# Reading an antibody interface on dynein light chain roadblock

The surface this antibody Fv covers on its target, dynein light chain roadblock, is largely made of loops, with parts of helices and strands among them. It offers a small hydrophobic patch of leucines, along with lysines, glutamates and neutral polar groups.

Target sequence: MTAVNEVEEAVKRINSHKGVLGVLIINNEGIPIKTTLENAETVQHAALITHFARKARAVVTALDPTNELTFLRVRSKSHEIMIAPDKDYTLVVLQNPA

Starting antibody: VH: QVQLQESGPGLVKPSETLSLTCTVSGFSVSTRPLHWVRQAPGKGLEWLGVIYNDGEAEYNTPFTSRLTISVDTSKNQFSLKLSSVTAADTAVYYCARIGLDLTFHWGQGTLVTVSS VL: EIVLTQSPDFQSVTPKEKVTITCRASQSVESRLHWYQQKPDQSPKLLIKHADELESGIPSRFSGSGSGTDFTLTINSLEAEDAATYYCQQSYSDLWTFGQGTKLEIK

A model of the two together, with the target as the first chain:
Amino acid sequence: MTAVNEVEEAVKRINSHKGVLGVLIINNEGIPIKTTLENAETVQHAALITHFARKARAVVTALDPTNELTFLRVRSKSHEIMIAPDKDYTLVVLQNPA
Amino acid sequence: QVQLQESGPGLVKPSETLSLTCTVSGFSVSTRPLHWVRQAPGKGLEWLGVIYNDGEAEYNTPFTSRLTISVDTSKNQFSLKLSSVTAADTAVYYCARIGLDLTFHWGQGTLVTVSS
Amino acid sequence: EIVLTQSPDFQSVTPKEKVTITCRASQSVESRLHWYQQKPDQSPKLLIKHADELESGIPSRFSGSGSGTDFTLTINSLEAEDAATYYCQQSYSDLWTFGQGTKLEIK
């Protein structure tokens, strides 16, 4: 089982949860690896979320250099964006918070 | 780029089953919830139900005994079947996809007349 | 089920007048209320999303306000092309519902 297959399986599982609007996996350079979003949505989210997560990580480490960012949750009028960085990639889930 | 197109018979006899198909393009079925909405002539919009990414459907209460929504991933389509129709089921039927802003992207609609 | 009640059901209006349409929800929908315009033989067209956000391409004479249970759509200077039926729609609960509609006609 390759790392690509593991990512595809995870995306499929998450995408099946009720309320999920989209799943996006990006690498450490902000390049989309896997997406359930439309092309334009994917490009926009990958670029903006990469910059946002970088700022959030900087805040966490500036406050405590021994700490690290593990999870972000952003809720807006329309939906919620959950951002989970990992060593090799970042998982992004868009969902309707019920 | 995202398009939804309803198709099916324009005329259905009372007591029979109304079957409609929505063919989608620009996205794959089962990547975002898909809805059916109808509008009887001169009346308001009526939400019928939704099918989620896992194939589970939820229906508006009046339709729970007569309505089935299903998906066919191989054809990139999802479908509506409404059993035991009457003249009250005469309507324009729309398929729709939810956007990230939780609003509908609508198909063109197809008129179904229930008449003997 | 969240019931949306619009007022008025029908209004005959003169061009350039200000028009106000209300939508009351049976329970709070926060800001997850949207307004659509529908002309005869057309699919509904999104005007306002999330109570007050004007959709791209919609004239600025349209505006929306409210939160919770009380919402308003305003047309500040009615034009002839605005004759249509207007619907509110909530996306707060899994069972999405529409208001009964408000028909505007031109005098």
């Amino acid at each position: 089982m390759t790392a690509v297959n593991e990512v595809e399986e995870a995306v499929k599982r998450i995408n099946s949860h009720k309320g999920v609007l989209g799943v996006l996996i990006i690498n450490n350079e902000g390049i989309p690896i896997k997406t359930t979003l439309e092309n334009a949505e994917t490009v926009q989210h990958a670029a903006l979320i990469t910059h946002f997560a970088r700022k959030a990580r900087a805040v966490v480490t500036a406050l405590d250099p021994t700490n690290e960012l593990t999870f972000l949750r952003v809720r807006s009028k329309s939906h919620e964006i959950m951002i989970a960085p990992d060593k090799d990639y970042t998982l992004v889930v868009l969902q309707n918070p019920a | 780029q995202v398009q939804l197109q309803e198709s099916g018979p324009g005329l259905v006899k009372p007591s029979e089953t109304l079957s409609l198909t929505c063919t989608v393009s620009g996205f794959s079925v089962s990547t975002r919830p898909l809805h059916w909405v109808r509008q009887a002539p001169g009346k308001g919009l009526e939400w019928l139900g939704v099918i989620y990414n896992d194939g589970e459907a939820e229906y508006n209460t009046p339709f729970t005994s007569r309505l089935t929504i299903s998906v066919d991933t191989s054809k990139n389509q999802f479908s509506l079947k409404l059993s035991s129709v009457t003249a009250a089921d005469t309507a324009v039927y729309y398929c729709a996809r939810i956007g990230l802003d939780l609003t509908f992207h609508w198909g063109q609609g197809t008129l179904v007349t229930v008449s003997s | 089920e969240i019931v949306l009640t619009q007022s008025p059901d029908f209004q005959s209006v003169t061009p350039k007048e200000k028009v106000t349409i209300t939508c009351r929800a049976s329970q709070s929908v926060e800001s997850r209320l949207h307004w659509y315009q529908q002309k005869p033989d057309q699919s509904p067209k999104l005007l306002i999303k999330h109570a007050d956000e004007l959709e791209s391409g919609i004239p600025s004479r349209f505006s929306g306000s409210g939160s919770g249970t009380d919402f308003t759509l305003t047309i500040n200077s009615l034009e002839a092309e605005d004759a249509a039926t207007y619907y509110c729609q909530q996306s707060y609960s899994d069972l999405w519902t529409f208001g009964q509609g408000t028909k505007l006609e031109i005098k």

All structures and effects on binding described here are computed, and none has been measured. Numbering is sequential along each chain. Heavy- and light-chain residues carry the prefixes H: and L:, while target residues have no prefix. Each mutant is compared with the parent sequence, meaning the best design up to that point.

## 1. H:Thr31 to Asn

Q: H:Thr31, in CDR-H1, rests against the target's Thr36. What happens when it becomes Asn?

A: The substitution is predicted to improve binding and enters the parent sequence. H:Asn31 stays against Thr36 and adds a hydrogen bond to Asn15, while neighbouring H:Arg32 gains a salt bridge with Glu38. The amide probably reaches a partner that threonine's shorter side chain cannot.

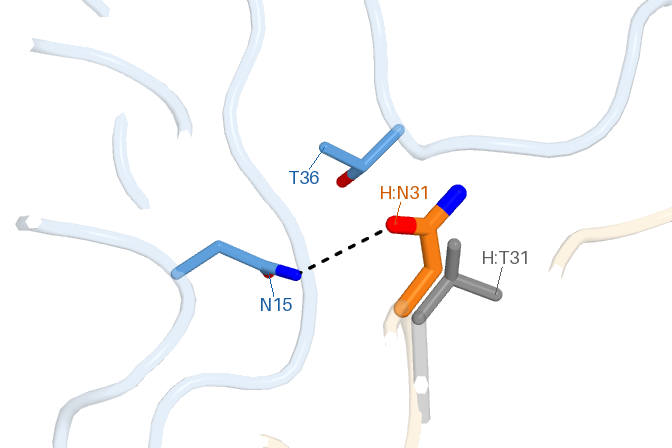
H:Thr31 to Asn beside Asn15 and Thr36, with the old side chain gray, the new one orange and target residues blue. In every panel, a dashed line is a polar contact in that particular model; the text goes by what most predictions agree on, which may be fewer bonds.

## 2. H:Asp54 to Asn, H:Leu102 to Ile, H:Phe104 to Leu, L:His50 to Gln

Q: H:Asp54 in CDR-H2 touches Ser16, and L:His50 in CDR-L2 lies against Lys77 and Ser78. In CDR-H3, H:Leu102 meets Leu21, Ser78 and Asn96, while H:Phe104 has no lasting target contact. How does the combination fare?

A: It is superior by the score, and all four substitutions are carried forward. H:Asn54 adds a hydrogen bond to the Ser16 backbone, L:Gln50 adds a backbone hydrogen bond with Lys77, and H:Ile102 keeps leucine's partners. H:Leu104 stays off the target. The new bonds may outweigh the loss of the H:Arg32 bridge to Glu38 and of L:Arg32's contact with Pro97, but no single substitution can take the credit.

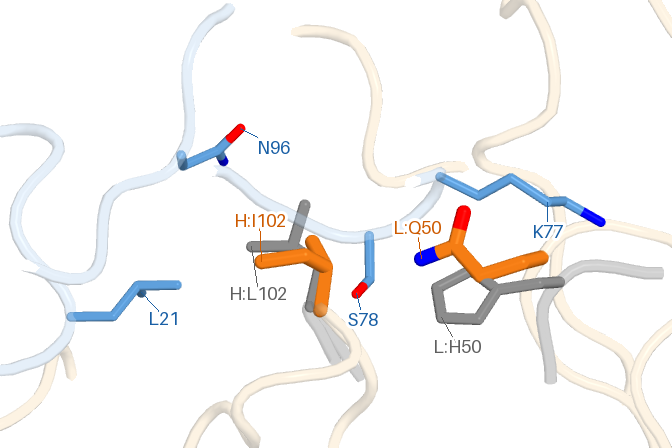
H:Leu102 to Ile and L:His50 to Gln, with Leu21, Lys77, Ser78 and Asn96.

## 3. H:Gly26 to Ile, H:Tyr52 to Lys

Q: H:Gly26 in CDR-H1 grazes Glu38, and H:Tyr52 in CDR-H2 lies against Lys18. What follows from replacing both?

A: The pair is predicted to impair binding severely, and the parent sequence stands. The antibody cannot be placed reliably on the target, so there are no new contacts to read. Repulsion between H:Lys52 and Lys18 is plausible, though losing the aromatic ring or the flexible glycine may also matter.

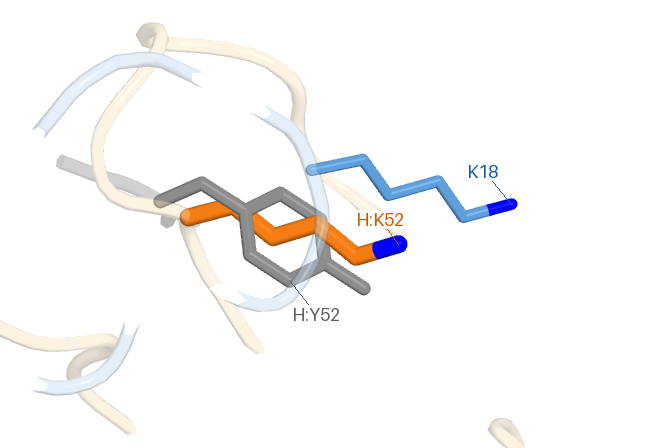
H:Tyr52 to Lys beside Lys18.

## 4. H:Tyr52 to Gln, H:Arg97 to Tyr, H:Leu100 to Gln, H:Asp101 to Gln

Q: H:Tyr52 touches Lys18. In CDR-H3, H:Arg97 forms a salt bridge with Glu38, and H:Asp101 brushes Ser78. H:Leu100 nestles against Leu21, Glu41 and Leu94, with a backbone hydrogen bond to His79. How does the interface respond?

A: This mutant is far inferior by the score and is set aside. No dependable binding arrangement emerges. Putting a polar group on the leucine patch while removing a salt bridge is probably costly, although the individual effects cannot be separated.

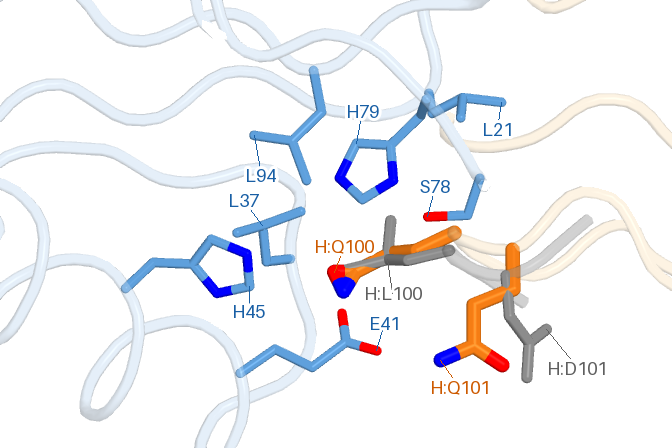
H:Leu100 to Gln and H:Asp101 to Gln, near Leu21, Glu41, Ser78, His79 and Leu94.

## 5. H:Asn31 to Val

Q: In the parent sequence, H:Asn31 hydrogen-bonds to Asn15 and the Thr36 backbone, and also leans on Thr36. What does valine do here?

A: Valine is predicted to impair binding greatly, so asparagine stays. H:Val31 still leans on Thr36, but its hydrocarbon side chain cannot form hydrogen bonds. Filling the space is apparently not enough at this polar site.

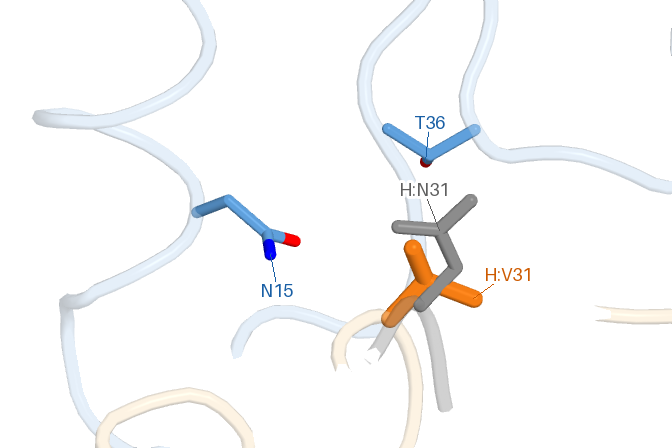
H:Asn31 to Val, with Asn15 and Thr36.

## 6. H:Asn31 to Thr

Q: What if the same asparagine, linking Asn15 and Thr36, returns to threonine?

A: The mutant is inferior by the score, though less so than with valine, and is not kept. H:Thr31 retains the packing and backbone hydrogen bond at Thr36 but loses the bond to Asn15. That points to Asn15 as the likely source of asparagine's advantage.

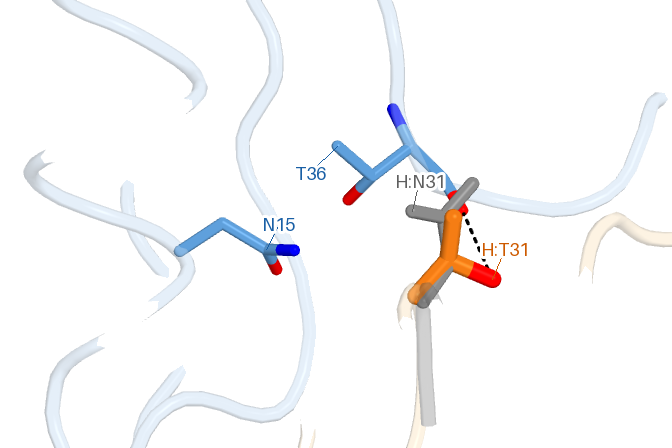
H:Asn31 to Thr, with Asn15 and Thr36.

## 7. H:Gly26 to Thr, H:Ser30 to Pro, H:Asn54 to Leu, L:Tyr92 to Trp

Q: H:Ser30 in CDR-H1 makes a backbone hydrogen bond with Asn15, and H:Asn54 bonds to the Ser16 backbone. H:Gly26 skims Glu38, as L:Tyr92 in CDR-L3 does Ala98. What comes of changing all four?

A: The result is far inferior by the score and is dropped. H:Pro30 and H:Thr26 make no stable contact, H:Leu54 touches Ser16 without a hydrogen bond, and L:Trp92 still only skims Ala98. H:Ile98 settles against Leu21, but this apparently cannot offset the lost bonds or any strain from proline.

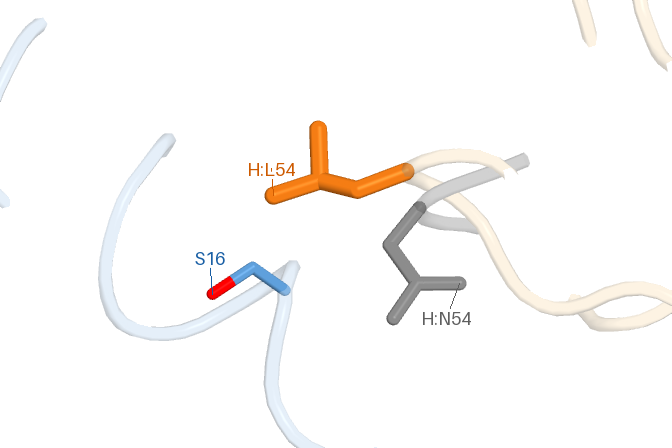
H:Asn54 to Leu beside Ser16.

## 8. H:Ser30 to Gly, H:Asn31 to Thr, H:Ile98 to Val, L:Glu53 to Thr

Q: H:Ser30 bonds to Asn15, and H:Asn31 to Asn15 and Thr36. H:Ile98 in CDR-H3 just reaches Leu21, and L:Glu53 in CDR-L2 forms a salt bridge with Lys77. How do shorter side chains compare?

A: Together they are predicted to impair binding, and none is retained. H:Gly30 keeps the backbone bond and H:Val98 still just reaches Leu21, but H:Thr31 merely rests on Thr36 and L:Thr53 loses the salt bridge. Backbone hydrogen bonds also disappear between H:Asn53 and Asn15 and between L:Gln50 and Lys77. Since H:Thr31 is unfavorable by itself, the cost of the others is uncertain.

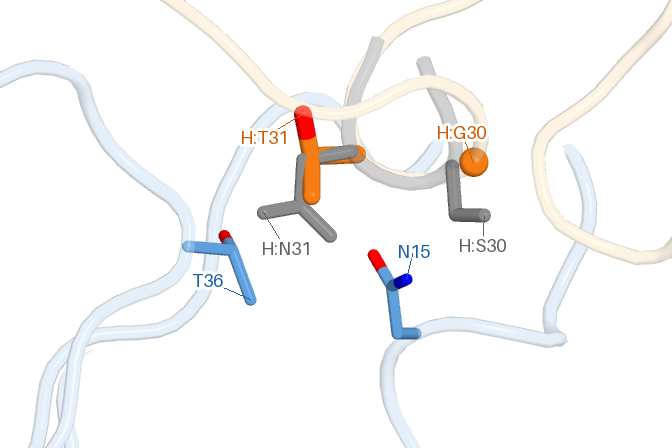
H:Asn31 to Thr and H:Ser30 to Gly, with Asn15 and Thr36.

## 9. H:Ile102 to Asn

Q: H:Ile102 sits against Leu21, Ser78 and Asn96. What does a polar side chain do in its place?

A: Predicted binding is essentially unchanged, and the parent sequence keeps isoleucine. H:Asn102 trades packing for hydrogen bonds to Asn96 and the Ser78 backbone. Meanwhile, L:Arg32 loses its bond to Asn96, and H:Asn31 its bond to the Thr36 backbone. Gains and losses seem to balance where hydrophobic and polar surfaces meet.

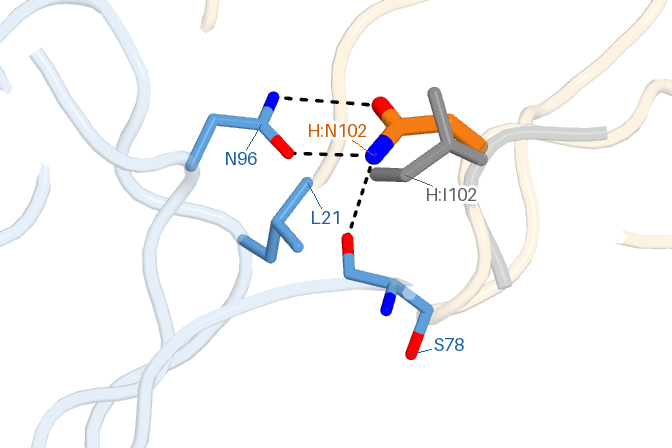
H:Ile102 to Asn among Leu21, Ser78 and Asn96.

## 10. H:Gly26 to Tyr, H:Tyr52 to Gln, H:Asn53 to Val, L:Arg32 to Thr

Q: H:Gly26 grazes Glu38, and H:Tyr52 touches Lys18. H:Asn53 in CDR-H2 hydrogen-bonds to the Asn15 side chain and the backbones of Asn15 and Val20, while L:Arg32 in CDR-L1 bonds to Asn96. Where does this mutant land?

A: It is far inferior by the score and goes no further. The modelled complex is too uncertain for its contacts to be trusted. Valine cannot reproduce the side-chain bonds of H:Asn53, which is one plausible cause among several.

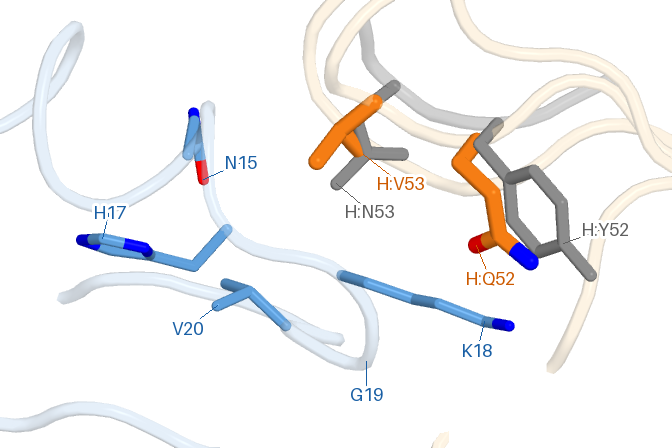
H:Asn53 to Val and H:Tyr52 to Gln, near Asn15, Lys18 and Val20.

## 11. H:Gly26 to Glu, L:Tyr92 to Ser

Q: H:Gly26 and L:Tyr92 make only glancing contact, with Glu38 and Ala98 respectively. What is the effect of replacing them?

A: The pair is predicted to improve binding, and both join the parent sequence. Neither new residue holds a steady contact with the target, and H:Asn31 loses its bond to the Thr36 backbone. The contacts do not explain this gain.

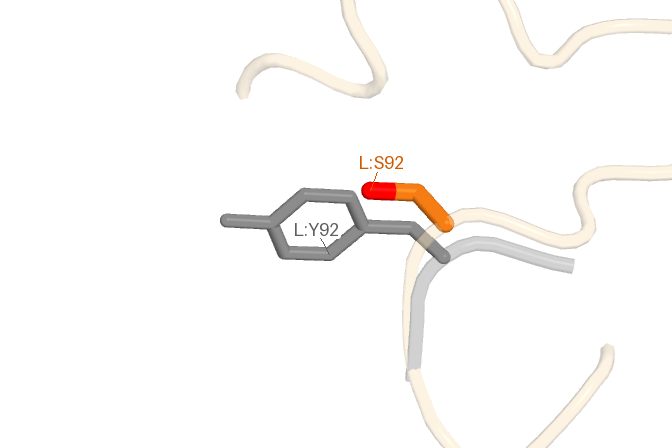
L:Tyr92 to Ser, with no target residue near enough to be drawn.

## 12. H:Leu100 to Ser, L:Gln50 to Tyr

Q: H:Leu100 contacts Leu21, Glu41, Leu94 and His79, while L:Gln50 lies along Lys77 and Ser78. What if the first shrinks and the second grows?

A: The mutant is predicted to impair binding drastically and is discarded. It finds no reliable position on the target. Serine probably leaves the leucine patch poorly covered, although tyrosine might also crowd the Lys77 loop.

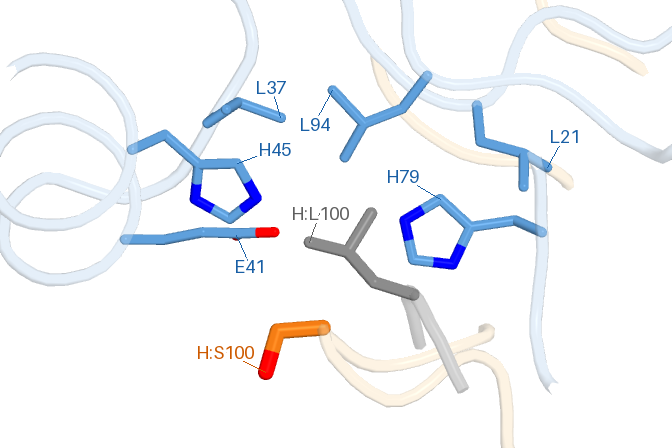
H:Leu100 to Ser, with Leu21, Leu37, Glu41, His45, His79 and Leu94.

## 13. H:Asn31 to Leu, H:Glu58 to Tyr

Q: H:Asn31 bonds to Asn15 and rests on Thr36, and H:Glu58 in CDR-H2 forms a salt bridge with Lys18. How do more hydrophobic residues perform?

A: By the score they are far inferior, and the parent sequence holds. H:Leu31 hardly meets Asn15, and H:Tyr58 lies against Lys18 without pairing its charge. H:Phe27 loses contact with Leu37 and Glu38, and H:Ser30 loses its bond to Asn15, suggesting that the disturbance spreads along CDR-H1.

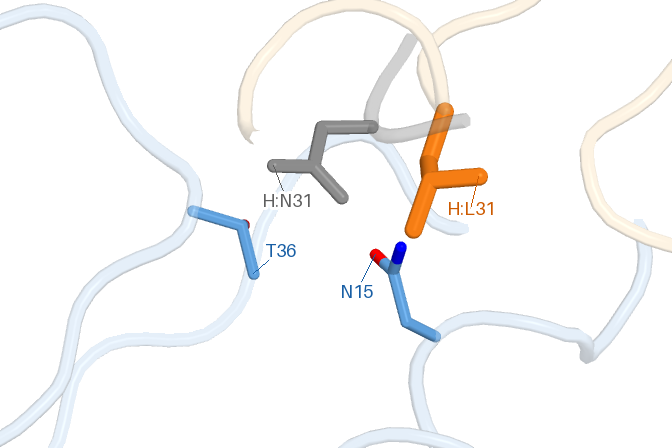
H:Asn31 to Leu, with Asn15 and Thr36.

## 14. H:Asn31 to Gln, H:Asp101 to Asn

Q: H:Asn31 engages Asn15 and Thr36, and H:Asp101 brushes Ser78. What happens when the first is lengthened and the second loses its charge?

A: These substitutions are predicted to impair binding sharply and are left behind. H:Gln31 bonds to the Thr36 backbone instead of Asn15. H:Phe27 comes away from Leu37, and H:Ile102 from Leu21 and Asn96. The longer amide may fit poorly, or neutralizing H:Asp101 may unsettle CDR-H3.

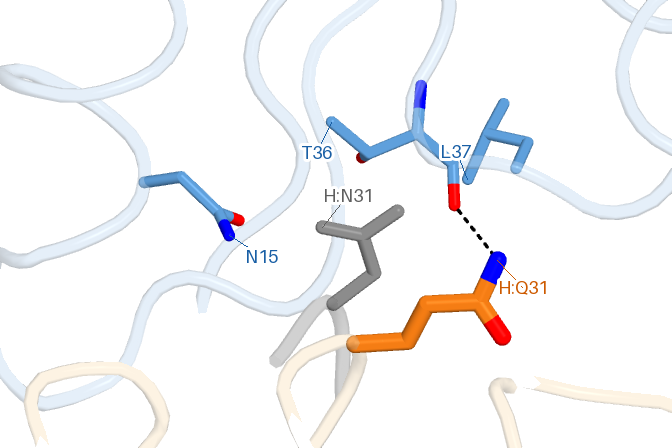
H:Asn31 to Gln, with Asn15, Thr36 and Leu37.

## 15. H:Glu58 to Asp, L:Gln50 to His

Q: H:Glu58 pairs with Lys18. L:Gln50 lies against Lys77 and Ser78, with a backbone hydrogen bond to Lys77. What do a shorter acid and the original histidine bring?

A: The mutant is about level by the score, so the parent sequence remains. H:Asp58 preserves the salt bridge, and L:His50 keeps the packing without the hydrogen bond. Unless opposing effects cancel, neither the acid's length nor that bond matters much.

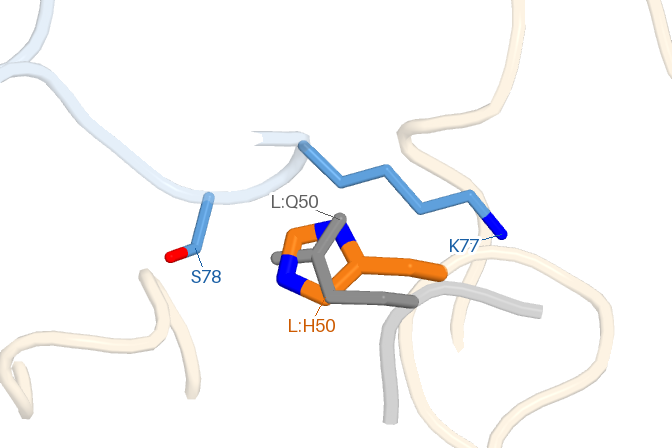
L:Gln50 to His beside Lys77 and Ser78.

## 16. L:Arg32 to Thr

Q: L:Arg32 now hydrogen-bonds to Asn96 and the Ser78 backbone. How does threonine compare?

A: It is inferior by the score, and arginine stays. L:Thr32 has no lasting contact with the target, most likely because it is too short to span the gap.

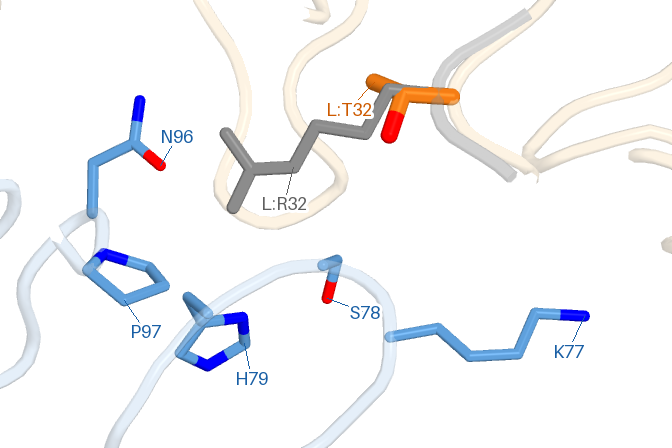
L:Arg32 to Thr, with Lys77, Ser78, His79, Asn96 and Pro97.

## What the predictions favor

Mutant 11 is the best design overall, far superior to the start by the score. It carries H:Gly26 to Glu, H:Thr31 to Asn, H:Asp54 to Asn, H:Leu102 to Ile, H:Phe104 to Leu, L:His50 to Gln and L:Tyr92 to Ser, and its interface is predicted with confidence.

Final antibody: VH: QVQLQESGPGLVKPSETLSLTCTVSEFSVSNRPLHWVRQAPGKGLEWLGVIYNNGEAEYNTPFTSRLTISVDTSKNQFSLKLSSVTAADTAVYYCARIGLDITLHWGQGTLVTVSS VL: EIVLTQSPDFQSVTPKEKVTITCRASQSVESRLHWYQQKPDQSPKLLIKQADELESGIPSRFSGSGSGTDFTLTINSLEAEDAATYYCQQSSSDLWTFGQGTKLEIK

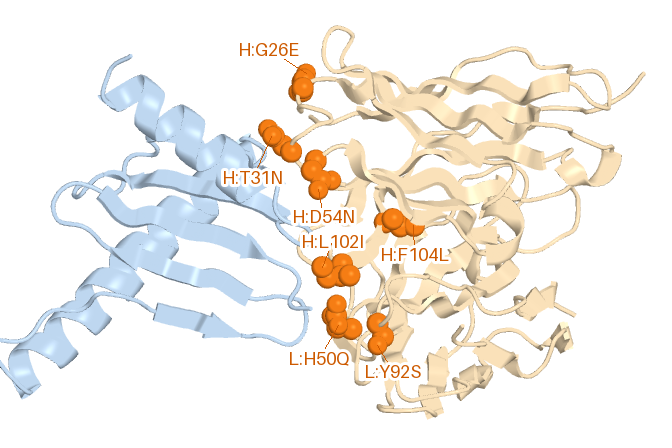
The whole final complex, with the target pale blue, the antibody pale orange and side chains that differ from the start as orange spheres.

Around Asn15 and Ser16, the predictions favor short side chains that form hydrogen bonds. The clearest evidence is for H:Asn31, with H:Asn53 and H:Asn54 extending the network. Near Ser78 and Asn96, they favor the long reach of L:Arg32.

The Leu21 and Leu94 patch appears to want a hydrophobic partner such as H:Leu100, while its edge accepts either H:Ile102 or H:Asn102. The target's charges are met by opposite ones: Lys18 by H:Glu58 and L:Asp94, Lys77 by L:Asp52 and L:Glu53, Glu38 by H:Arg97, and Glu41 by H:Arg32.

The predictions argue most directly against replacing H:Asn31 or shortening L:Arg32. They also disfavor making H:Leu100 polar, removing the ring of H:Tyr52, or putting hydrophobic residues into the network around Asn15 and Ser16, although these cautions rest largely on mutants with several substitutions.